# Mutations in a minibinder designed against an Acidobacteriota OmpH family outer membrane protein

Target sequence: MPWLMRVGLAMASVFSCSLYGQAKVAVVNLQQALLRTAELKKASADLEAKYKPRQQQIEKIRQELDDLQQKLQSLAGKLTPQAESEMTMQAQRKQRDLQRLSEDLQNDVDEERNEILTRAGQRMREIINKLAEEKGFDVVIDVSSTLYFKPALDLTGEATAAYDKAYPVK

Starting binder sequence: DFFFDIQDRNFEYIKRRILRRIRRRAPKNGKGTSPLEALLRAATNAYEEEADSAGGDGFDGSGYRPATRLLFLLLDRLLADD

Co-folded model of the target and the binder:
């Protein structure tokens, strides 16, 4: 390519960028926007109530295991070998039960939470898309992808308010 | 937040139990870090990295936290040695 044609192409590129201006950017904390919605506040309370009995069962097992371990320590050297073996085996069974029940509770809550967040997340993305079109934003970035942003760019509160207007809690 | 408390409660409970066991068997001088204390420190760092690297910060629905399971296995081993 002749030197003059390279200079001409470079100048044309600069003019093209000037004609379109700069992209308008907004920032959102998607997690915070979702969790602040009335729907998600209610869903969180409902999940807590649903799983509370299983959480209380786990706390009871934790207390029983702490009591057994304290007894083994305080009675060290004062138990028959059979009694010490039986208490140790009981503690080991409760430890394994605690681990299994804790993992099951975590998995069950996380599964139901993910179903809720997936549905609400899709709705929130639709809300944010609509807000971006109304306000003329070209891109919306999640705050987790930023090191810094001006507060004036933050749509998080507006996204929550728009979500609550579109999806009121019954 | 109920969603976050379950995982933190599990990890803190098992960590506390292992700490109590370490202190009961600690050398009389109390200086230096026992191998179990070093392991707990590493597990705590791993737990915090697991939470950060989830990226989802409440959207990652994984109930599996390897650092917590490791501490449960460690305590099960310590109970067997009693």
């Amino acid at each position: 390519m002749p030197w003059l044609m390279r200079v001409g192409l470079a100048m044309a590129s600069v003019f093209s960028c000037s004609l379109y201006g700069q992209a308008k950017v907004a920032v959102v904390n998607l997690q915070q926007a979702l969790l602040r919605t009335a729907e998600l506040k209610k869903a969180s309370a409902d999940l807590e109530a649903k799983y509370k009995p299983r959480q209380q069962q786990i706390e009871k097992i934790r207390q029983e295991l702490d009591d057994l371990q304290q007894k083994l320590q305080s009675l060290a050297g004062k138990l028959t070998p059979q009694a010490e073996s039986e208490m140790t085996m009981q503690a080991q069974r409760k430890q394994r039960d605690l681990q299994r029940l804790s993992e099951d509770l975590q998995n069950d809550v996380d599964e139901e939470r993910n179903e809720i967040l997936t549905r609400a997340g899709q709705r929130m993305r639709e809300i944010i898309n609509k807000l971006a079109e109304e306000k003329g934003f070209d891109v919306v970035i999640d705050v987790s992808s930023t090191l810094y942003f001006k507060p004036a760019l933050d749509l998080t509160g507006e996204a929550t308010a728009a979500y609550d207007k579109a999806y009121p809690v019954k | 937040d109920f969603f976050f408390d379950i995982q933190d409660r599990n990890f803190e409970y098992i960590k506390r139990r292992i700490l109590r066991r370490i202190r009961r068997r600690a050398p009389k001088n109390g200086k230096g870090t026992s191998p179990l204390e070093a392991l707990l420190r590493a597990a705590t760092n791993a737990y915090e990295e697991e939470a950060d690297s989830a990226g989802g910060d409440g959207f990652d629905g994984s109930g599996y936290r390897p650092a917590t399971r490791l501490l449960f296995l460690l305590l099960d081993r310590l109970l067997a040695d009693d």

All structures and binding effects described here were computed, and only experiments could confirm them.

## 1. Mutant I6L/R9D/Y13F/R16K

Combining I6L, R9D, Y13F and R16K in binder helix 1 was predicted to improve binding. L6 kept the packing against target Q106 and V109 and also reached Q55 and L105. F13 gave up hydrogen bonds to target R62 and D66 but added packing against L65, suggesting that a nonpolar ring suited this patch. Binder D9 only grazed target R62, and position 16 had no stable contact before or after. The individual contributions could not be separated, and all four mutations were kept in the template, the design on which further mutants were built.

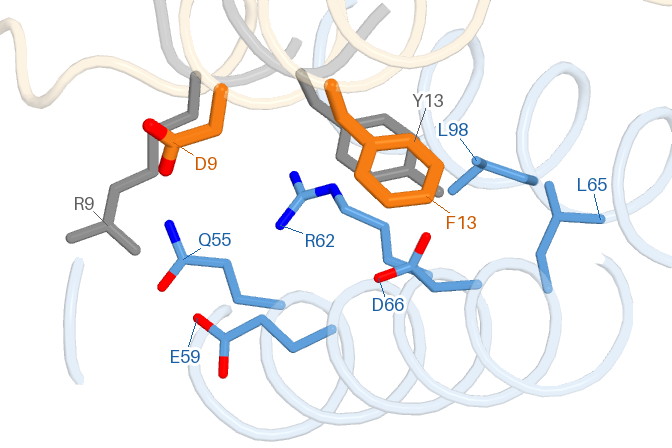
Y13F and R9D near target R62, L65, D66 and L98, with old side chains gray, new ones orange and target residues blue. Throughout, dashed lines are the polar contacts of just the one model drawn; only those that persist from model to model count as bonds in the text.

## 2. Mutant D1S/N10R

With D1S and N10R, predicted binding was much weaker, and the binder could not be placed reliably. In the template, binder D1 had formed a backbone hydrogen bond with target S44, and N10 had hydrogen-bonded to target R62 and S102. A long, positive side chain facing R62 may have caused repulsion or crowding. Neither mutation was kept.

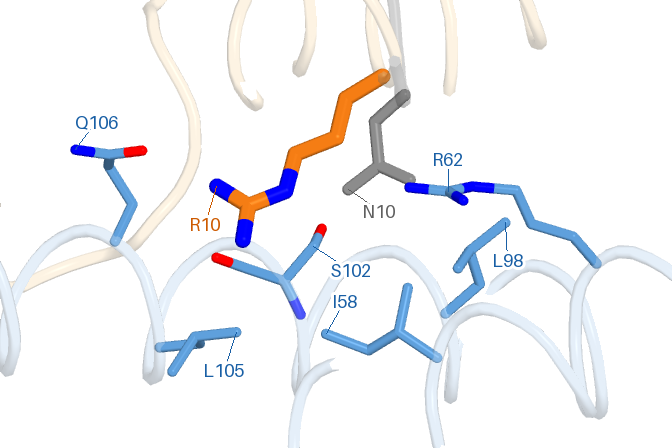
N10R overlaid on the template pose, near target R62, S102 and Q106.

## 3. Mutant F3K/F59Y/G63E

The F3K/F59Y/G63E mutant was a far poorer predicted binder, lacking a dependable pose, and was discarded. Binder F3 had packed against target L35, R113 and L117, and loop residue F59 against target L30, Q31, L34 and L117. Adding a charge and a hydroxyl to these leucine-rich surroundings was plausibly costly. G63E also introduced an acid where glycine had lightly brushed target N107 and D110.

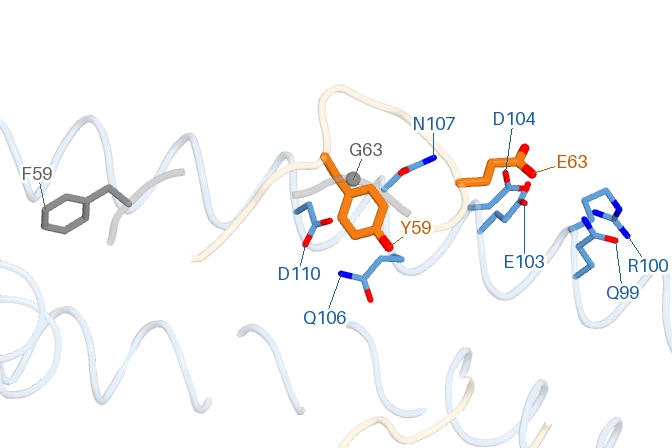
F59Y and G63E overlaid on the template pose, with target E103, Q106, N107 and D110.

## 4. Mutant N10D/R21Q

N10D together with R21Q was expected to help binding. Binder D10 turned the hydrogen bond with target R62 into a salt bridge while still bonding to S102. Position 21 lost only a marginal contact with target Q69. Charge complementarity at position 10 was the likeliest explanation, consistent with the N10R mutant, although neither substitution was tested alone. This mutant became the template.

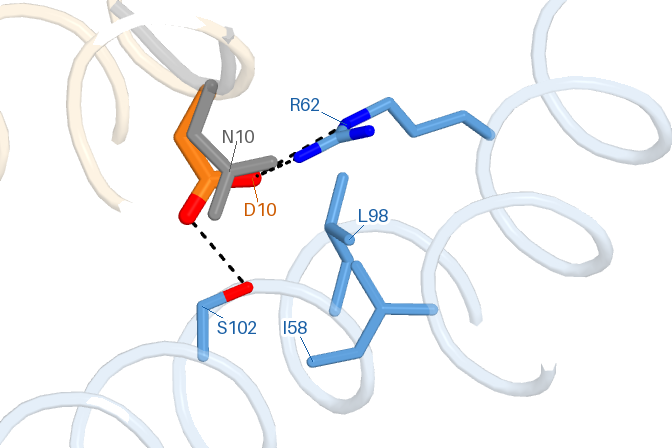
N10D beside target I58, R62, L98 and S102.

## 5. Mutant D1H/F2L/D76H

The predicted effect of D1H, F2L and D76H was strongly negative, with no trustworthy complex, so the template stood. Binder F2 had packed into a broad patch including target L35, L40, L47 and L117, which leucine may have filled less well. D76H removed the helix 3 acid that paired with target R96. Binder D1 had bonded to target S44 and E48 through backbone hydrogen bonds, leaving its side chain's role unclear.

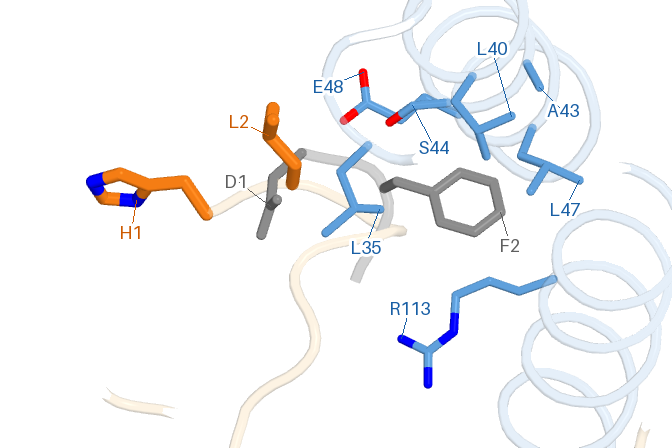
F2L and D1H near target L35, L40, S44, L47 and E48.

## 6. Mutant R65K/D76T

R65K and D76T were predicted to impair binding severely, and the pose became uncertain. Binder R65 had no lasting target contact, and lysine preserved its charge. Suspicion therefore fell mainly on D76T, since neutral threonine could not maintain the salt bridge with target R96. The pair was dropped.

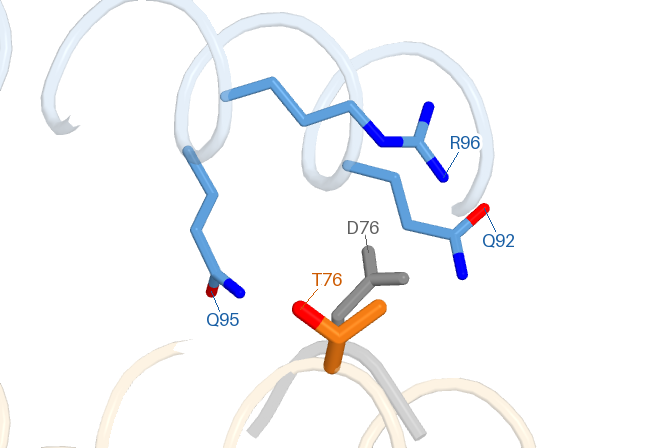
D76T overlaid on the template pose, beside target Q92, Q95 and R96.

## 7. Mutant F3K/L6G

Predicted binding was far weaker with F3K and L6G, which yielded no reliable pose and were rejected. Binder F3 had packed against target Q31, L35 and L117, and L6 against target Q55 and L105. Glycine offered no side chain for that packing and may also have loosened helix 1, while lysine again put a charge in place of a nonpolar ring.

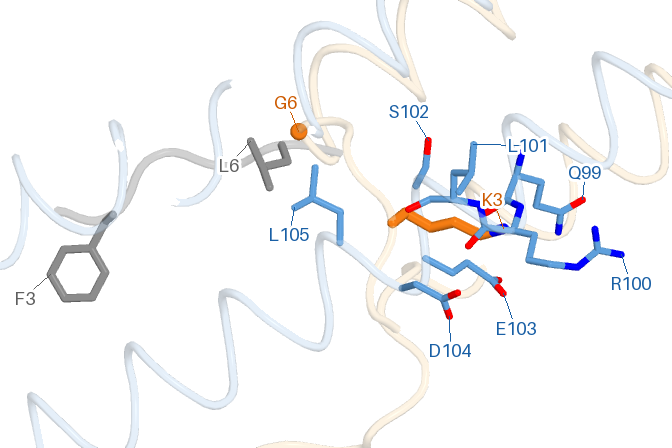
L6G and F3K overlaid on the template pose, with target S102, E103 and L105.

## 8. Mutant F4S/F72Y

F4S with F72Y was expected to hurt binding greatly, and no credible pose emerged. Binder F4 had packed against target L47, E48 and V109, and F72, in helix 3, against target Q95, L98 and Q99. Serine offered little packing surface, and tyrosine's hydroxyl may have fitted poorly near L98. Either could have contributed, and the template was unchanged.

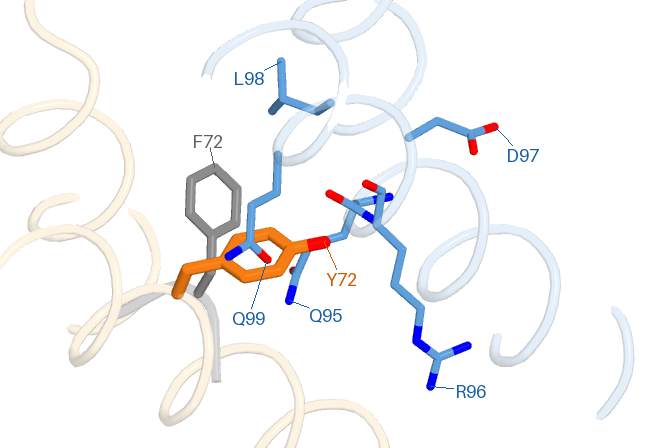
F72Y overlaid on the template pose, near target Q95, L98 and Q99.

## 9. Mutant D1Y/G61R/R69S

D1Y, G61R and R69S gave a much poorer predicted binder with no well-defined placement, and were set aside. Serine could not reproduce the salt bridge from binder R69 to target E103. Binder D1 had made backbone hydrogen bonds with target S44 and E48, and G61 with target N114. Bulkier residues might have disturbed these close approaches.

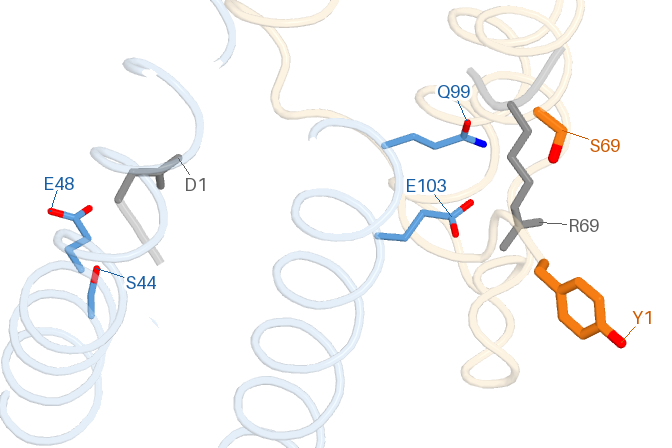
D1Y and R69S overlaid on the template pose, with target S44, E48, Q99 and E103.

## 10. Mutant R69I/F72N

For R69I and F72N, the predicted effect was sharply negative, and the complex could not be modelled with confidence. Isoleucine lacked the charge that had paired binder R69 with target E103. Small, polar asparagine probably could not replace the F72 ring against target Q95, L98 and Q99. Neither helix 3 mutation was retained.

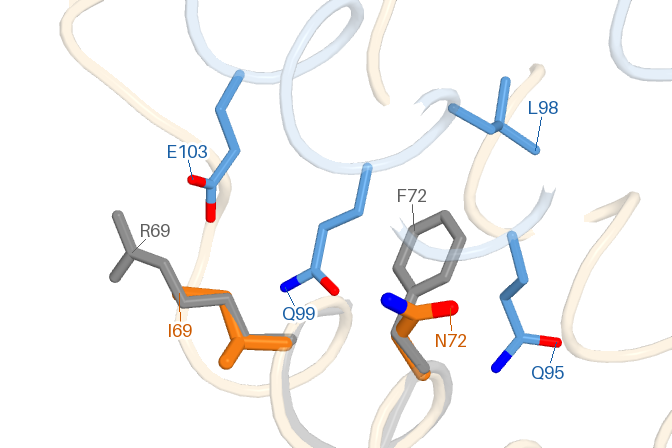
F72N and R69I overlaid on the template pose, near target Q95, L98, Q99 and E103.

## 11. Mutant F3L/R17Q/G55M

F3L, R17Q and G55M together made a better predicted binder, which became the template. Binder Q17 kept arginine's hydrogen bond to target Q69 and added one to D66, though packing against L65 was lost. Nearby, binder K16 gained a salt bridge with target D66, and Q21 a hydrogen bond to Q69. This richer polar network may have outweighed the packing against target Q31, L35 and L117 lost with F3L. Position 55 made no stable target contact, although methionine could have steadied binder helix 2.

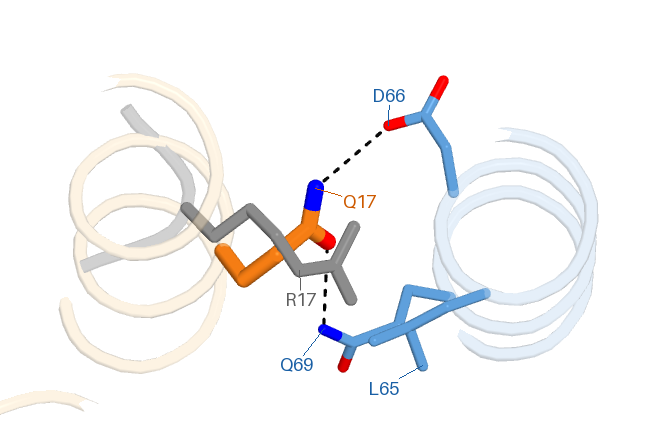
R17Q beside target L65, D66 and Q69.

## 12. Mutant G61I/D76T

G61I and D76T were expected to hurt binding substantially and left the pose unresolved. Threonine again removed the charge partner of target R96. Binder G61 had only skimmed target R113 and N114, but branched isoleucine may have restricted its loop. Both mutations were discarded.

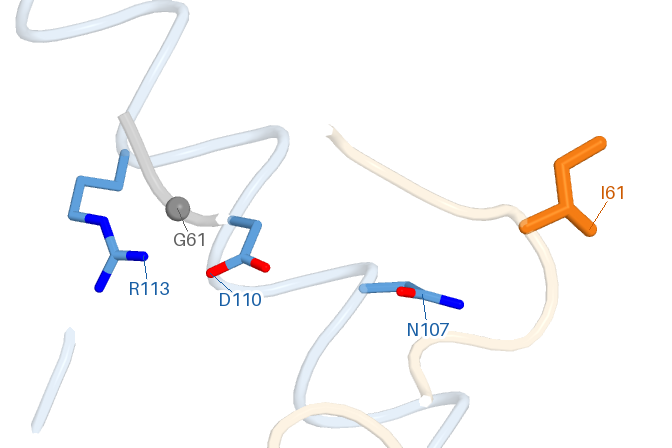
G61I overlaid on the template pose, near target N107, D110 and R113.

## 13. Mutant F4T/R23Y/F59Q/F72S

F4T, R23Y, F59Q and F72S made predicted binding much weaker, without a convincing pose, and were not kept. Binder F4 and R23 had no persistent target contacts in this template. The likelier cause was the replacement of two packing rings with polar groups: binder F59 against target L30, Q31, L34 and L117, and F72 against target Q95, L98 and Q99.

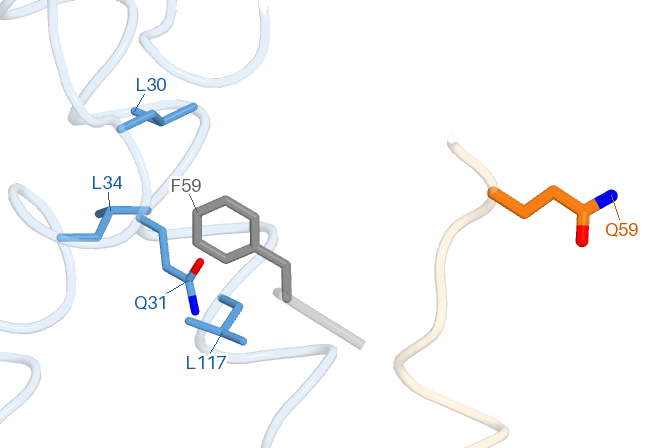
F59Q overlaid on the template pose, near target L30, Q31, L34 and L117.

## 14. Mutant F4L/D60Q/D76R

F4L, D60Q and D76R were predicted to impair binding heavily, and no reliable complex resulted. Binder F4 had made no stable contact, while D60 had hydrogen-bonded to target N114. D76R was the main suspect, because it replaced the acid paired with target R96 by a like charge. The template remained as before.

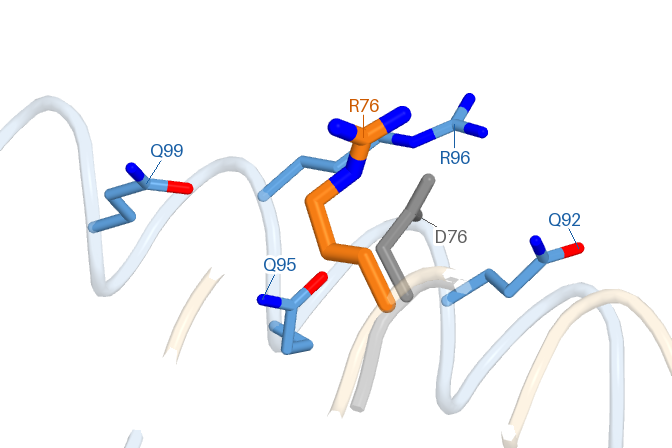
D76R overlaid on the template pose, near target Q92, Q95, R96 and Q99.

## 15. Mutant F4Q/D60E

The predicted effect of F4Q and D60E was positive, and both were kept. Neither new residue contacted the target steadily, and position 60 lost its hydrogen bond to target N114. Elsewhere, binder L3 gained packing against target Q106 and D110, and D10 a hydrogen bond to Q106, while F2 left target L47. The mutated residues' own contacts did not explain the result, which may have reflected a repositioning of helix 1.

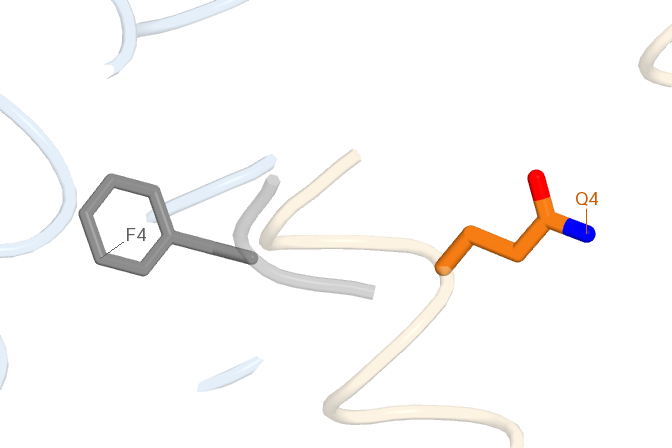
F4Q, with the previous binder overlaid on the new pose and no target residue close enough to draw.

## Resulting design and target preferences

Mutant 15 was the best design overall, with a confidently modelled interface and far stronger predicted binding than the starting binder. It carried F3L, F4Q, I6L, R9D, N10D, Y13F, R16K, R17Q, R21Q, G55M and D60E.

Final binder sequence: DFLQDLQDDDFEFIKKQILRQIRRRAPKNGKGTSPLEALLRAATNAYEEEADSAMGDGFEGSGYRPATRLLFLLLDRLLADD

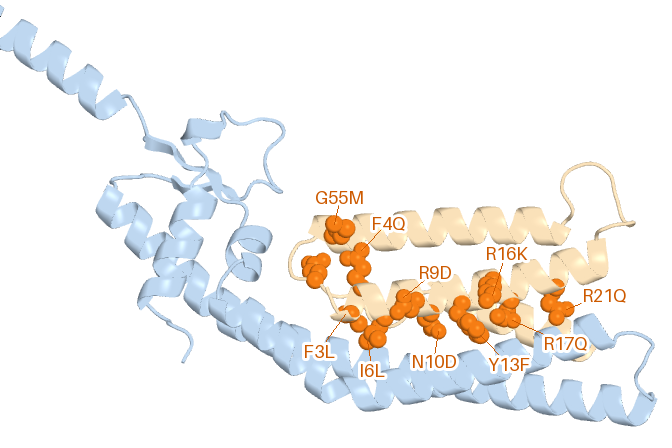
The final complex, with the target pale blue, the binder pale orange and side chains that differ from the start as orange spheres.

The predictions favored nonpolar side chains along binder helix 1: F2, L3 and L6 around target V109, and F13 against target L65 and L98. They also favored retaining binder F59 against target L117 and F72 against target Q95, L98 and Q99. Around this packing, complementary charges were preferred. Binder acids D1, D10 and D76 paired with target R113, R62 and R96, while binder K16 and R20 met target D66, R24 met E84, and R69 met E103. Binder Q17 added a hydrogen bond to target D66.

Because every mutant combined mutations, preferences at single positions remained inferences. With that caveat, the predictions argued against positive charges facing target R62 or R96, lysine at binder position 3, glycine at position 6, more polar replacements for F59 or F72, bulky residues at loop glycines 61 and 63, and loss of the salt bridges from R69 and D76.